Engineer: This site on the DUF7740 domain-containing protein mixes nonpolar helical surface with acidic and basic side chains. How does a binder cover the greasy parts while accommodating the charges? We start from a 78-residue minibinder.

Target: MNLLRYLTSPAGITVAELAARTGASVVQVRAGLVALEAAGEAVRERGAVGQPHRWWRVGARPLGKLDVLLAMVLAARLHPGAKRLRAVFDRLAHRSADPAVSQILAMARRSSAPHQLAEQALRFYAEEVGLG

Starting binder: SSFEKLERIVREDPEQFRRAMNVLVAAYALESPEIARALRRELSELMRRFEEGGLSASEAIREAVSALSRQDRRLEEQ

Modelled complex:
């Protein structure tokens, strides 16, 4: 069963919605999605407690502010050189629809000190989620 | 320290860690779908082990950075 063509919505899709659209059983759809996840082609996320997971094809989920801030922190740990780190920030900037995220990434891709910006991103993340 | 703060974030919110990893994989997918698929597979297995209690948050971060570094070097060689 080729489920990937149904996973392109920016809002994501639940197992139940996908079963309804394909005519396949919930069991078949779940097994197919788990297989795609294991193959690295689909991702899932849970929202509120008690809500079903939503699934996306890799790359279809919109970038959120917290997602990008933490991604910048992680990227800085794998790239000691500023040139490579700015290249990663540049690729992320092309994918964001959120103006605030785009602005942060535009600053970061031009920065002479991108690792310092990544440390600031960690502080902003911590403040946003209330870590103290 | 910054690592201690990152470790706490990963320990307390594994789903946010998963989402951040997905963001980075998407960045690599723009340049090489093959690299992105390989990275997705490694990180999915890593997250499974972490969520099952087979890795500490510190180990999960280190393994994620290692996987990203390996795949980034492969991309450079293309």
């Amino acid at each position: 069963m080729n489920l990937l063509r149904y996973l392109t919505s920016p809002a994501g899709i639940t197992v139940a919605e996908l079963a309804a659209r394909t005519g396949a059983s919930v069991v078949q759809v779940r097994a197919g999605l788990v297989a795609l996840e294991a193959a690295g082609e689909a991702v899932r996320e849970r929202g509120a407690v008690g809500q079903p997971h939503r699934w996306w094809r890799v790359g279809a989920r919109p970038l959120g502010k917290l997602d990008v801030l933490l991604a910048m922190v992680l990227a800085a740990r794998l790239h000691p050189g500023a040139k490579r780190l700015r290249a990663v920030f540049d690729r992320l900037a092309h994918r964001s629809a959120d103006p605030a995220v785009s602005q942060i990434l535009a600053m970061a891709r031009r920065s002479s000190a991108p690792h310092q910006l990544a440390e600031q991103a960690l502080r902003f993340y911590a403040e946003e989620v209330g870590l103290g | 320290s910054s690592f201690e703060k990152l470790e706490r974030i990963v320990r307390e919110d594994p789903e946010q860690f998963r989402r951040a990893m997905n963001v980075l994989v998407a960045a690599y997918a723009l340049e090489s779908p093959e690299i992105a698929r390989a990275l997705r597979r490694e990180l999915s297995e890593l997250m499974r082990r972490f969520e099952e209690g087979g890795l500490s948050a510190s180990e999960a971060i280190r393994e994620a950075v290692s996987a990203l570094s390996r795949q980034d070097r492969r991309l450079e060689e293309q």

Analyst: We can compare each candidate with the best design so far. Every structure and every verdict on binding here comes from computation, not experiment.

Engineer: Take glutamate in place of Arg19, on the binder's second helix. The arginine forms salt bridges with the target's Glu45 and Asp67 and lies against its Arg61.

Analyst: That candidate is expected to be a far weaker binder. It has no reliable docked position, so new contacts can't be read. Glutamate probably turns attraction to those acids into repulsion.

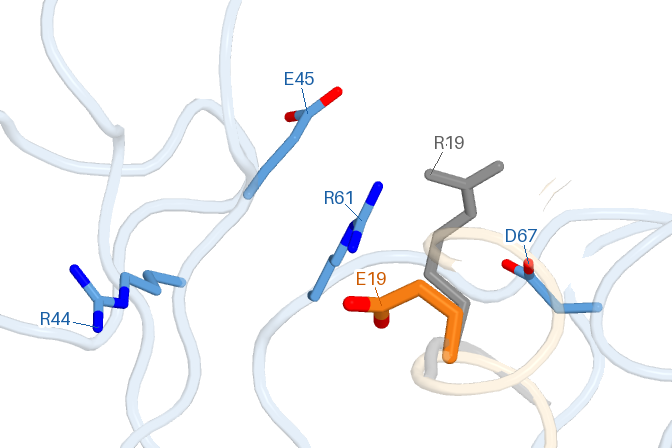
Glutamate (orange) in place of binder Arg19 (gray), with target Arg44, Glu45, Arg61 and Asp67 in blue. Throughout, dashed lines are the polar contacts of just the one model drawn; a bond that most other predictions lack is treated as absent in the text.

Engineer: What about leucine in place of Ala20 with arginine in place of Leu24? On that same helix, Ala20 touches target Leu70 and Ala71, and Leu24 touches target Ala71 and Leu74.

Analyst: Predicted binding is much weaker, with no dependable placement. Leucine may crowd a tight spot, or arginine may bury a charge; this pair can't tell us which.

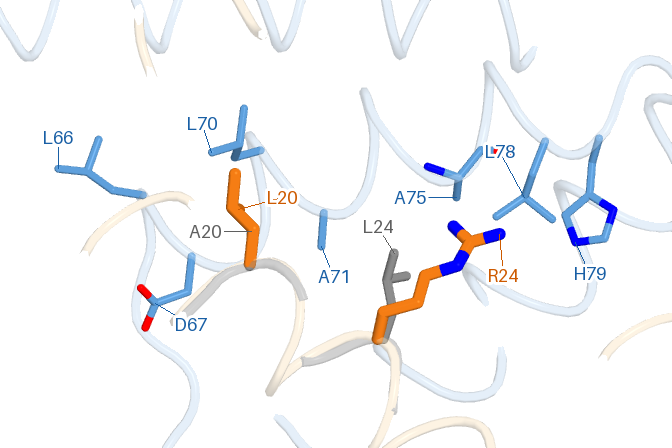
Leucine and arginine in place of binder Ala20 and Leu24, overlaid on the earlier pose near target Leu70, Ala71 and Ala75.

Engineer: And aspartate in place of Phe17, whose ring reaches from the second helix to target Leu74?

Analyst: Expect a far weaker binder, its position unresolved. A small charged group is presumably a poor cover for leucine.

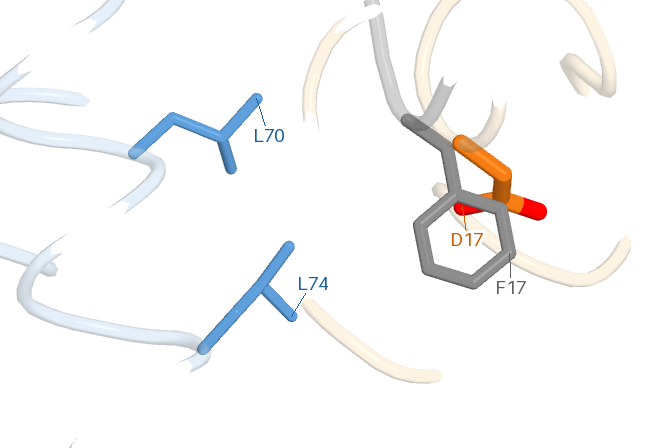
Aspartate in place of binder Phe17, near target Leu70 and Leu74.

Engineer: Farther along, consider arginine in place of Val23 and tryptophan in place of Ala27. The valine sits among target Leu63, Asp67, Ala71 and Leu92, while the alanine meets target Arg91.

Analyst: Together they are expected to make a much weaker binder, and no trustworthy complex emerges. Both add bulk, so either could hold the helix off the surface.

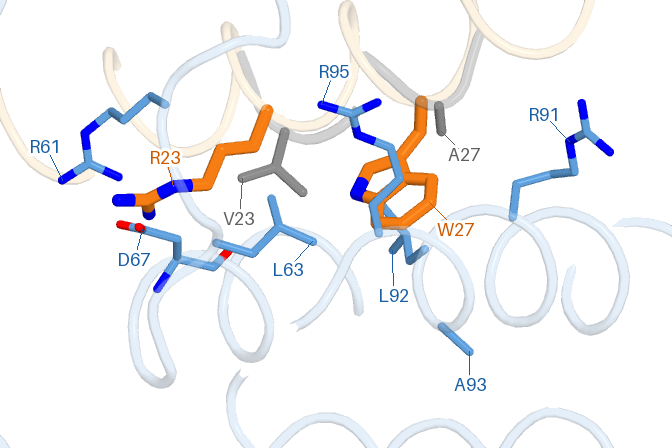
Arginine and tryptophan in place of binder Val23 and Ala27, overlaid on the earlier pose near target Leu63, Asp67, Arg91 and Leu92.

Engineer: How does tyrosine fare in place of Arg19, the partner of target Glu45 and Asp67?

Analyst: It is predicted to bind far more weakly, without a settled position. Neutral and acidic replacements both fare badly, which suggests the positive charge itself matters. The start remains the best design so far.

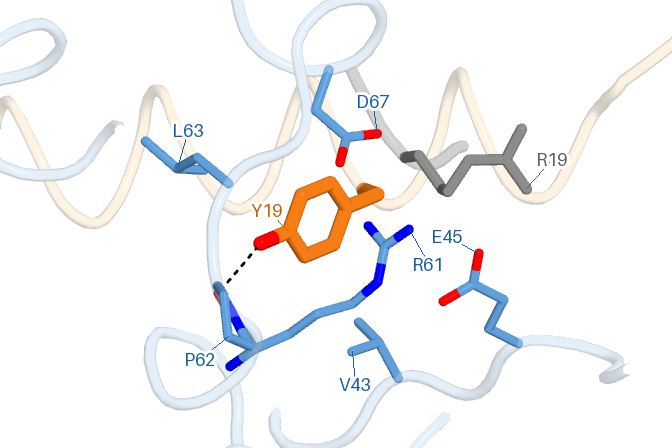
Tyrosine in place of binder Arg19, near target Glu45, Arg61 and Asp67.

Engineer: Take glutamine in place of Phe3 with leucine in place of Met21. Phe3, on the first helix, rests against target Arg77; Met21, on the second, only grazes target Leu74.

Analyst: This is expected to be a stronger binder, and both substitutions carry forward. Gln3 hydrogen-bonds to target Arg77, while Leu21 still just brushes target Leu74. Binder Lys5, Asn22 and Glu76 lose packing against target Leu122, Val43 and Arg84, respectively. A polar partner may suit Arg77 better, but neither substitution can take the credit alone.

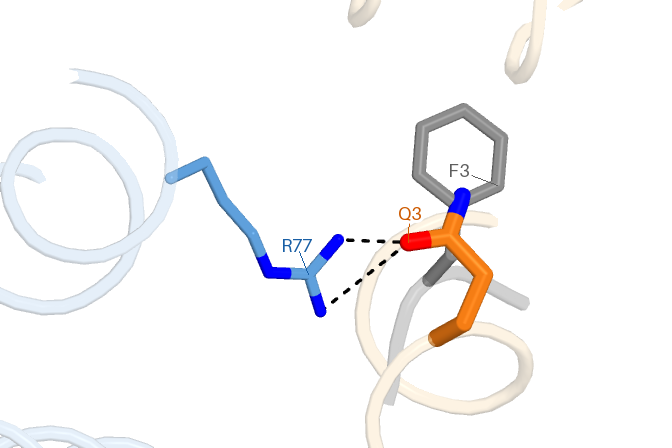
Glutamine in place of binder Phe3, beside target Arg77.

Engineer: What of glycine in place of Ala36, a third-helix residue with no lasting target contact?

Analyst: Predicted binding is about the same, so alanine stays. Glycine finds no steady partner either, which probably explains the indifference, though binder Asp72 loses its packing against target His79.

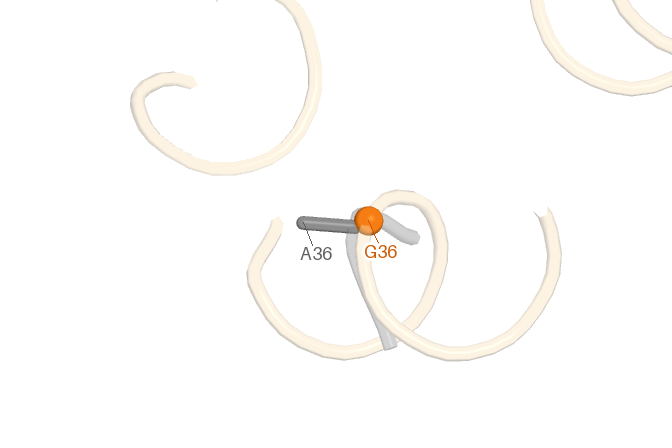
Glycine in place of binder Ala36, with no target residue close enough to draw.

Engineer: Suppose leucine in place of Ala20 comes with aspartate in place of Val65. The alanine faces target Leu70 and Ala71, and the valine, on the fourth helix, touches target Arg77 and Leu78.

Analyst: A far weaker binder is expected, with no credible docking. Both candidates carrying Leu20 fare badly, consistent with crowding, but neither isolates it. Aspartate could also be unwelcome against target Leu78.

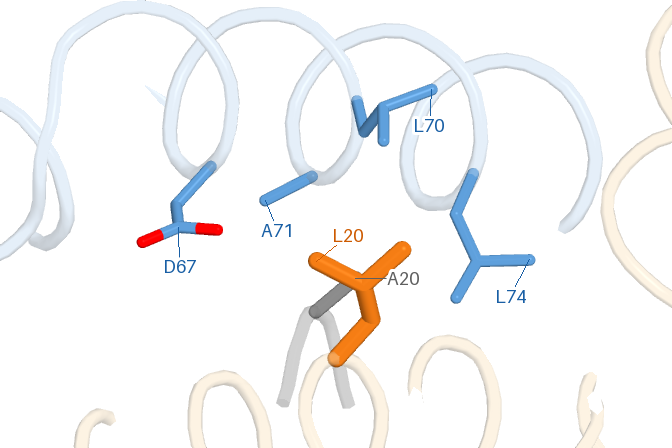
Leucine in place of binder Ala20, near target Asp67, Leu70, Ala71 and Leu74.

Engineer: And glycine in place of Ala36 together with alanine in place of Glu77, at the end of the binder's fourth helix? Neither original residue steadily touches the target.

Analyst: The candidate is expected to bind about equally well and isn't kept. Neither replacement engages the target, so these positions seem peripheral. Binder Arg40 does lose contact with target Gly40.

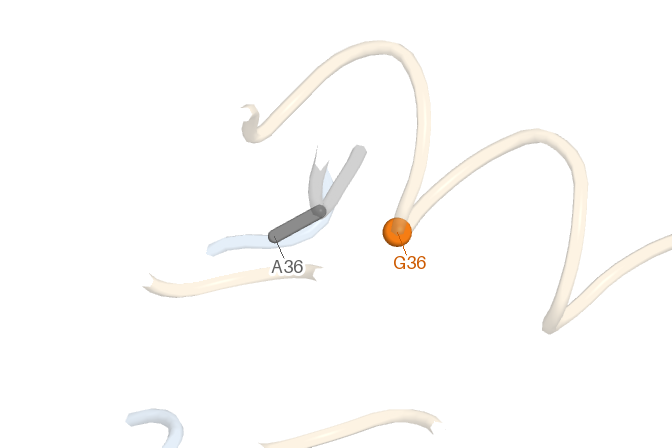
Glycine in place of binder Ala36, with no target residue within drawing range.

Engineer: What does alanine in place of that unengaged Glu77 do alone?

Analyst: It leaves predicted binding essentially unchanged, and the glutamate stays. Alanine also lacks a steady contact. Binder Glu15 moves near the like-charged target Glu45, apparently at little cost.

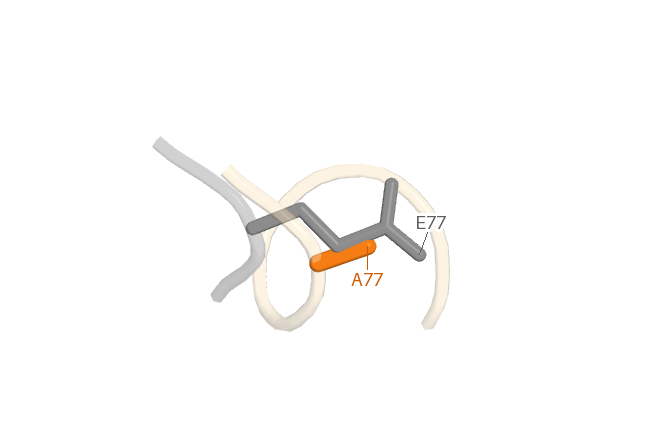
Alanine in place of binder Glu77, with no target residue near enough to show.

Engineer: Consider proline in place of Ile9 and arginine in place of Leu30. Ile9, on the first helix, nestles against target Leu70, Tyr125 and Leu131; Leu30, on the second, lies along target Arg95.

Analyst: That is expected to be a weaker binder. Pro9 keeps target Tyr125 and Leu131 but loses Leu70, and Arg30 has no stable partner. Elsewhere, binder Gln16 stops packing against target Tyr125, binder Glu15 nears target Glu45, and binder Ala27 gains a backbone hydrogen bond to target Arg91. Proline may distort its helix, or the target's arginines may repel the new one.

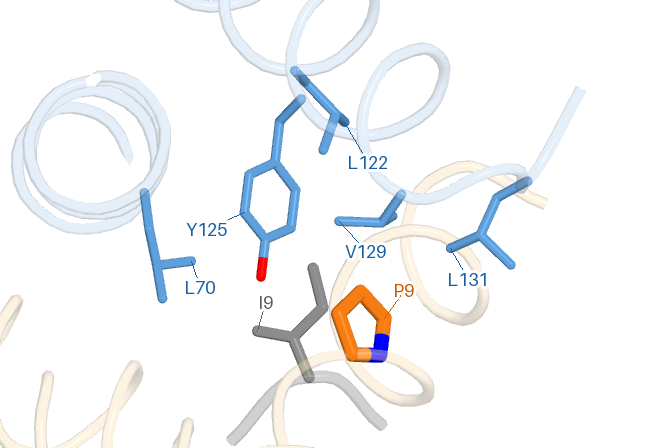
Proline in place of binder Ile9, near target Leu70, Tyr125 and Leu131.

Engineer: How about aspartate in place of Gln16? From the second helix, the glutamine touches target Leu66 and Tyr125 and hydrogen-bonds to target Asp67.

Analyst: The prediction is a weaker binder. Asp16 touches and hydrogen-bonds to target Tyr125 but loses Leu66 and Asp67. It is shorter and lacks the amide's hydrogen-bond donor, which likely makes it a poor neighbour for an acid. New contacts from binder Glu15 to target Arg46 and binder Asn22 to target Val43 don't compensate.

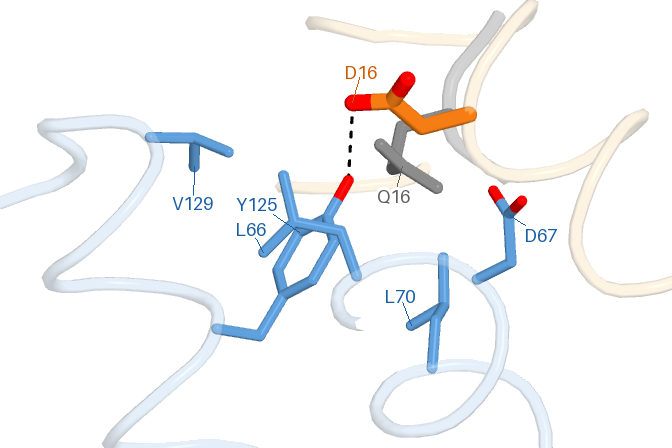
Aspartate in place of binder Gln16, near target Leu66, Asp67 and Tyr125.

Engineer: Take tyrosine in place of Ile9 with lysine in place of Val23. The isoleucine contacts target Leu70, Tyr125 and Leu131, and the valine target Leu63, Asp67, Ala71 and Leu92.

Analyst: Binding is expected to be far weaker, and the binder's placement is uncertain. Either longer side chain might overfill its mostly nonpolar niche.

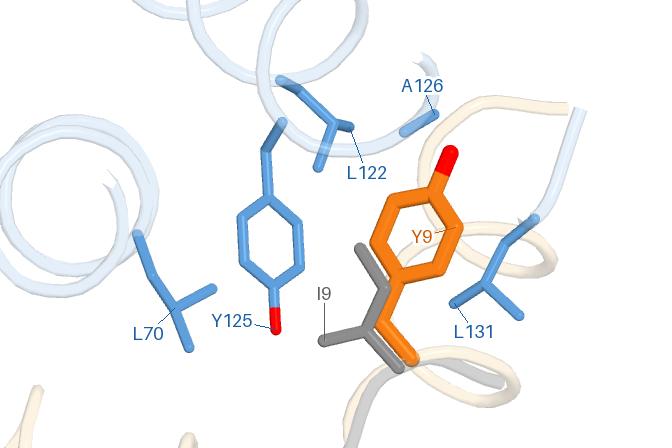
Tyrosine in place of binder Ile9, near target Leu70, Leu122, Tyr125 and Leu131.

Engineer: What about glycine in place of Arg40, on the binder's third helix? The arginine leans on the target's own Gly40, in a loop.

Analyst: This candidate is expected to be a far stronger binder and becomes the best design so far. The new glycine only skims target Glu37 and Gly40. However, binder Glu15 now packs against target Arg46 and hydrogen-bonds to its backbone, and binder Arg18 forms a salt bridge with target Glu37, while binder Arg19 loses packing against target Arg61. Removing a bulky side chain plausibly lets the surrounding surface settle better.

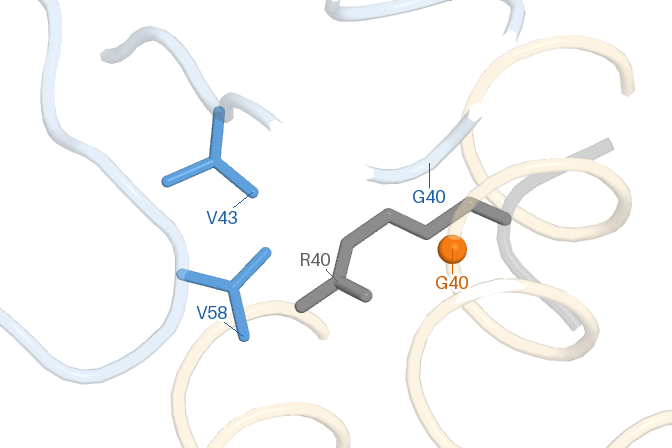
Glycine in place of binder Arg40, near target Gly40, Val43 and Val58.

Engineer: And glutamate in place of Leu6, which touches target Val73 from the first helix?

Analyst: Expected binding holds about level, so leucine stays. Glu6 keeps that contact and forms a salt bridge with target Arg77, but binder Gln3 loses its hydrogen bond to the same arginine, perhaps an even trade. Binder Ala27 also picks up target Val88.

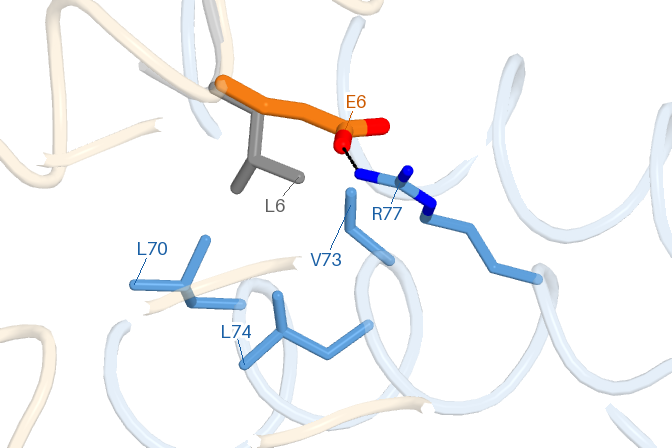
Glutamate in place of binder Leu6, near target Val73, Leu74 and Arg77.

Engineer: How does glutamate do in place of Leu24, the second-helix residue against target Ala71 and Leu74?

Analyst: A much weaker binder is predicted. Glu24 keeps target Ala71 but loses Leu74. Binder Arg18 and Ser44 lose their bonds to target Glu37, although binder Arg41 gains a hydrogen bond to the backbone of target Ala39. Burying a charge against nonpolar surface is the likely cost.

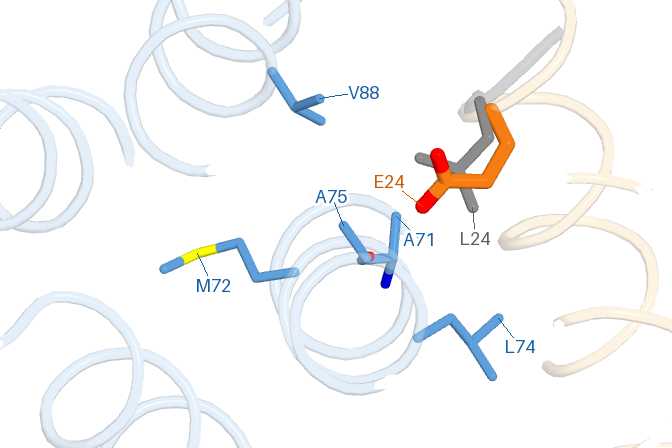
Glutamate in place of binder Leu24, near target Ala71, Leu74 and Ala75.

Engineer: Which design comes out best overall?

Analyst: The one with glutamine in place of Phe3, leucine in place of Met21 and glycine in place of Arg40. It is expected to be a far stronger binder than the start, and its modelled interface is confident.

Its sequence: SSQEKLERIVREDPEQFRRALNVLVAAYALESPEIARALGRELSELMRRFEEGGLSASEAIREAVSALSRQDRRLEEQ

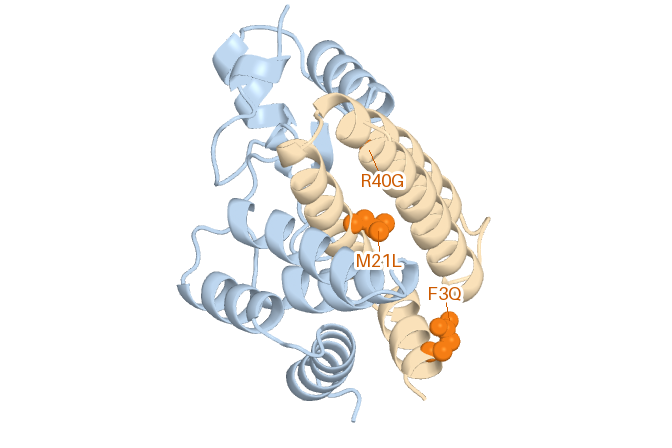
The whole final complex, with the target pale blue, the binder pale orange and the side chains that differ from the start as orange spheres.

Engineer: So what does this target want from a binder?

Analyst: The predictions favor a second helix that lays nonpolar side chains, notably Phe17 and Leu24, against the target surface around Ala71 and Leu74. Avoid acids at either position. That helix also needs partners for target Asp67: a positive charge like Arg19 and a hydrogen-bond donor like Gln16. Keeping binder Ala20, Val23 and Ala27 compact, and Ile9, Leu30 and Val65 aliphatic, looks prudent, though that evidence comes only from paired substitutions.

Around this core, the predictions favor glycine over arginine at binder position 40, and Gln3 with Leu21 as a pair. Binder positions 6, 36 and 77 tolerate the replacements tried, with no predicted gain.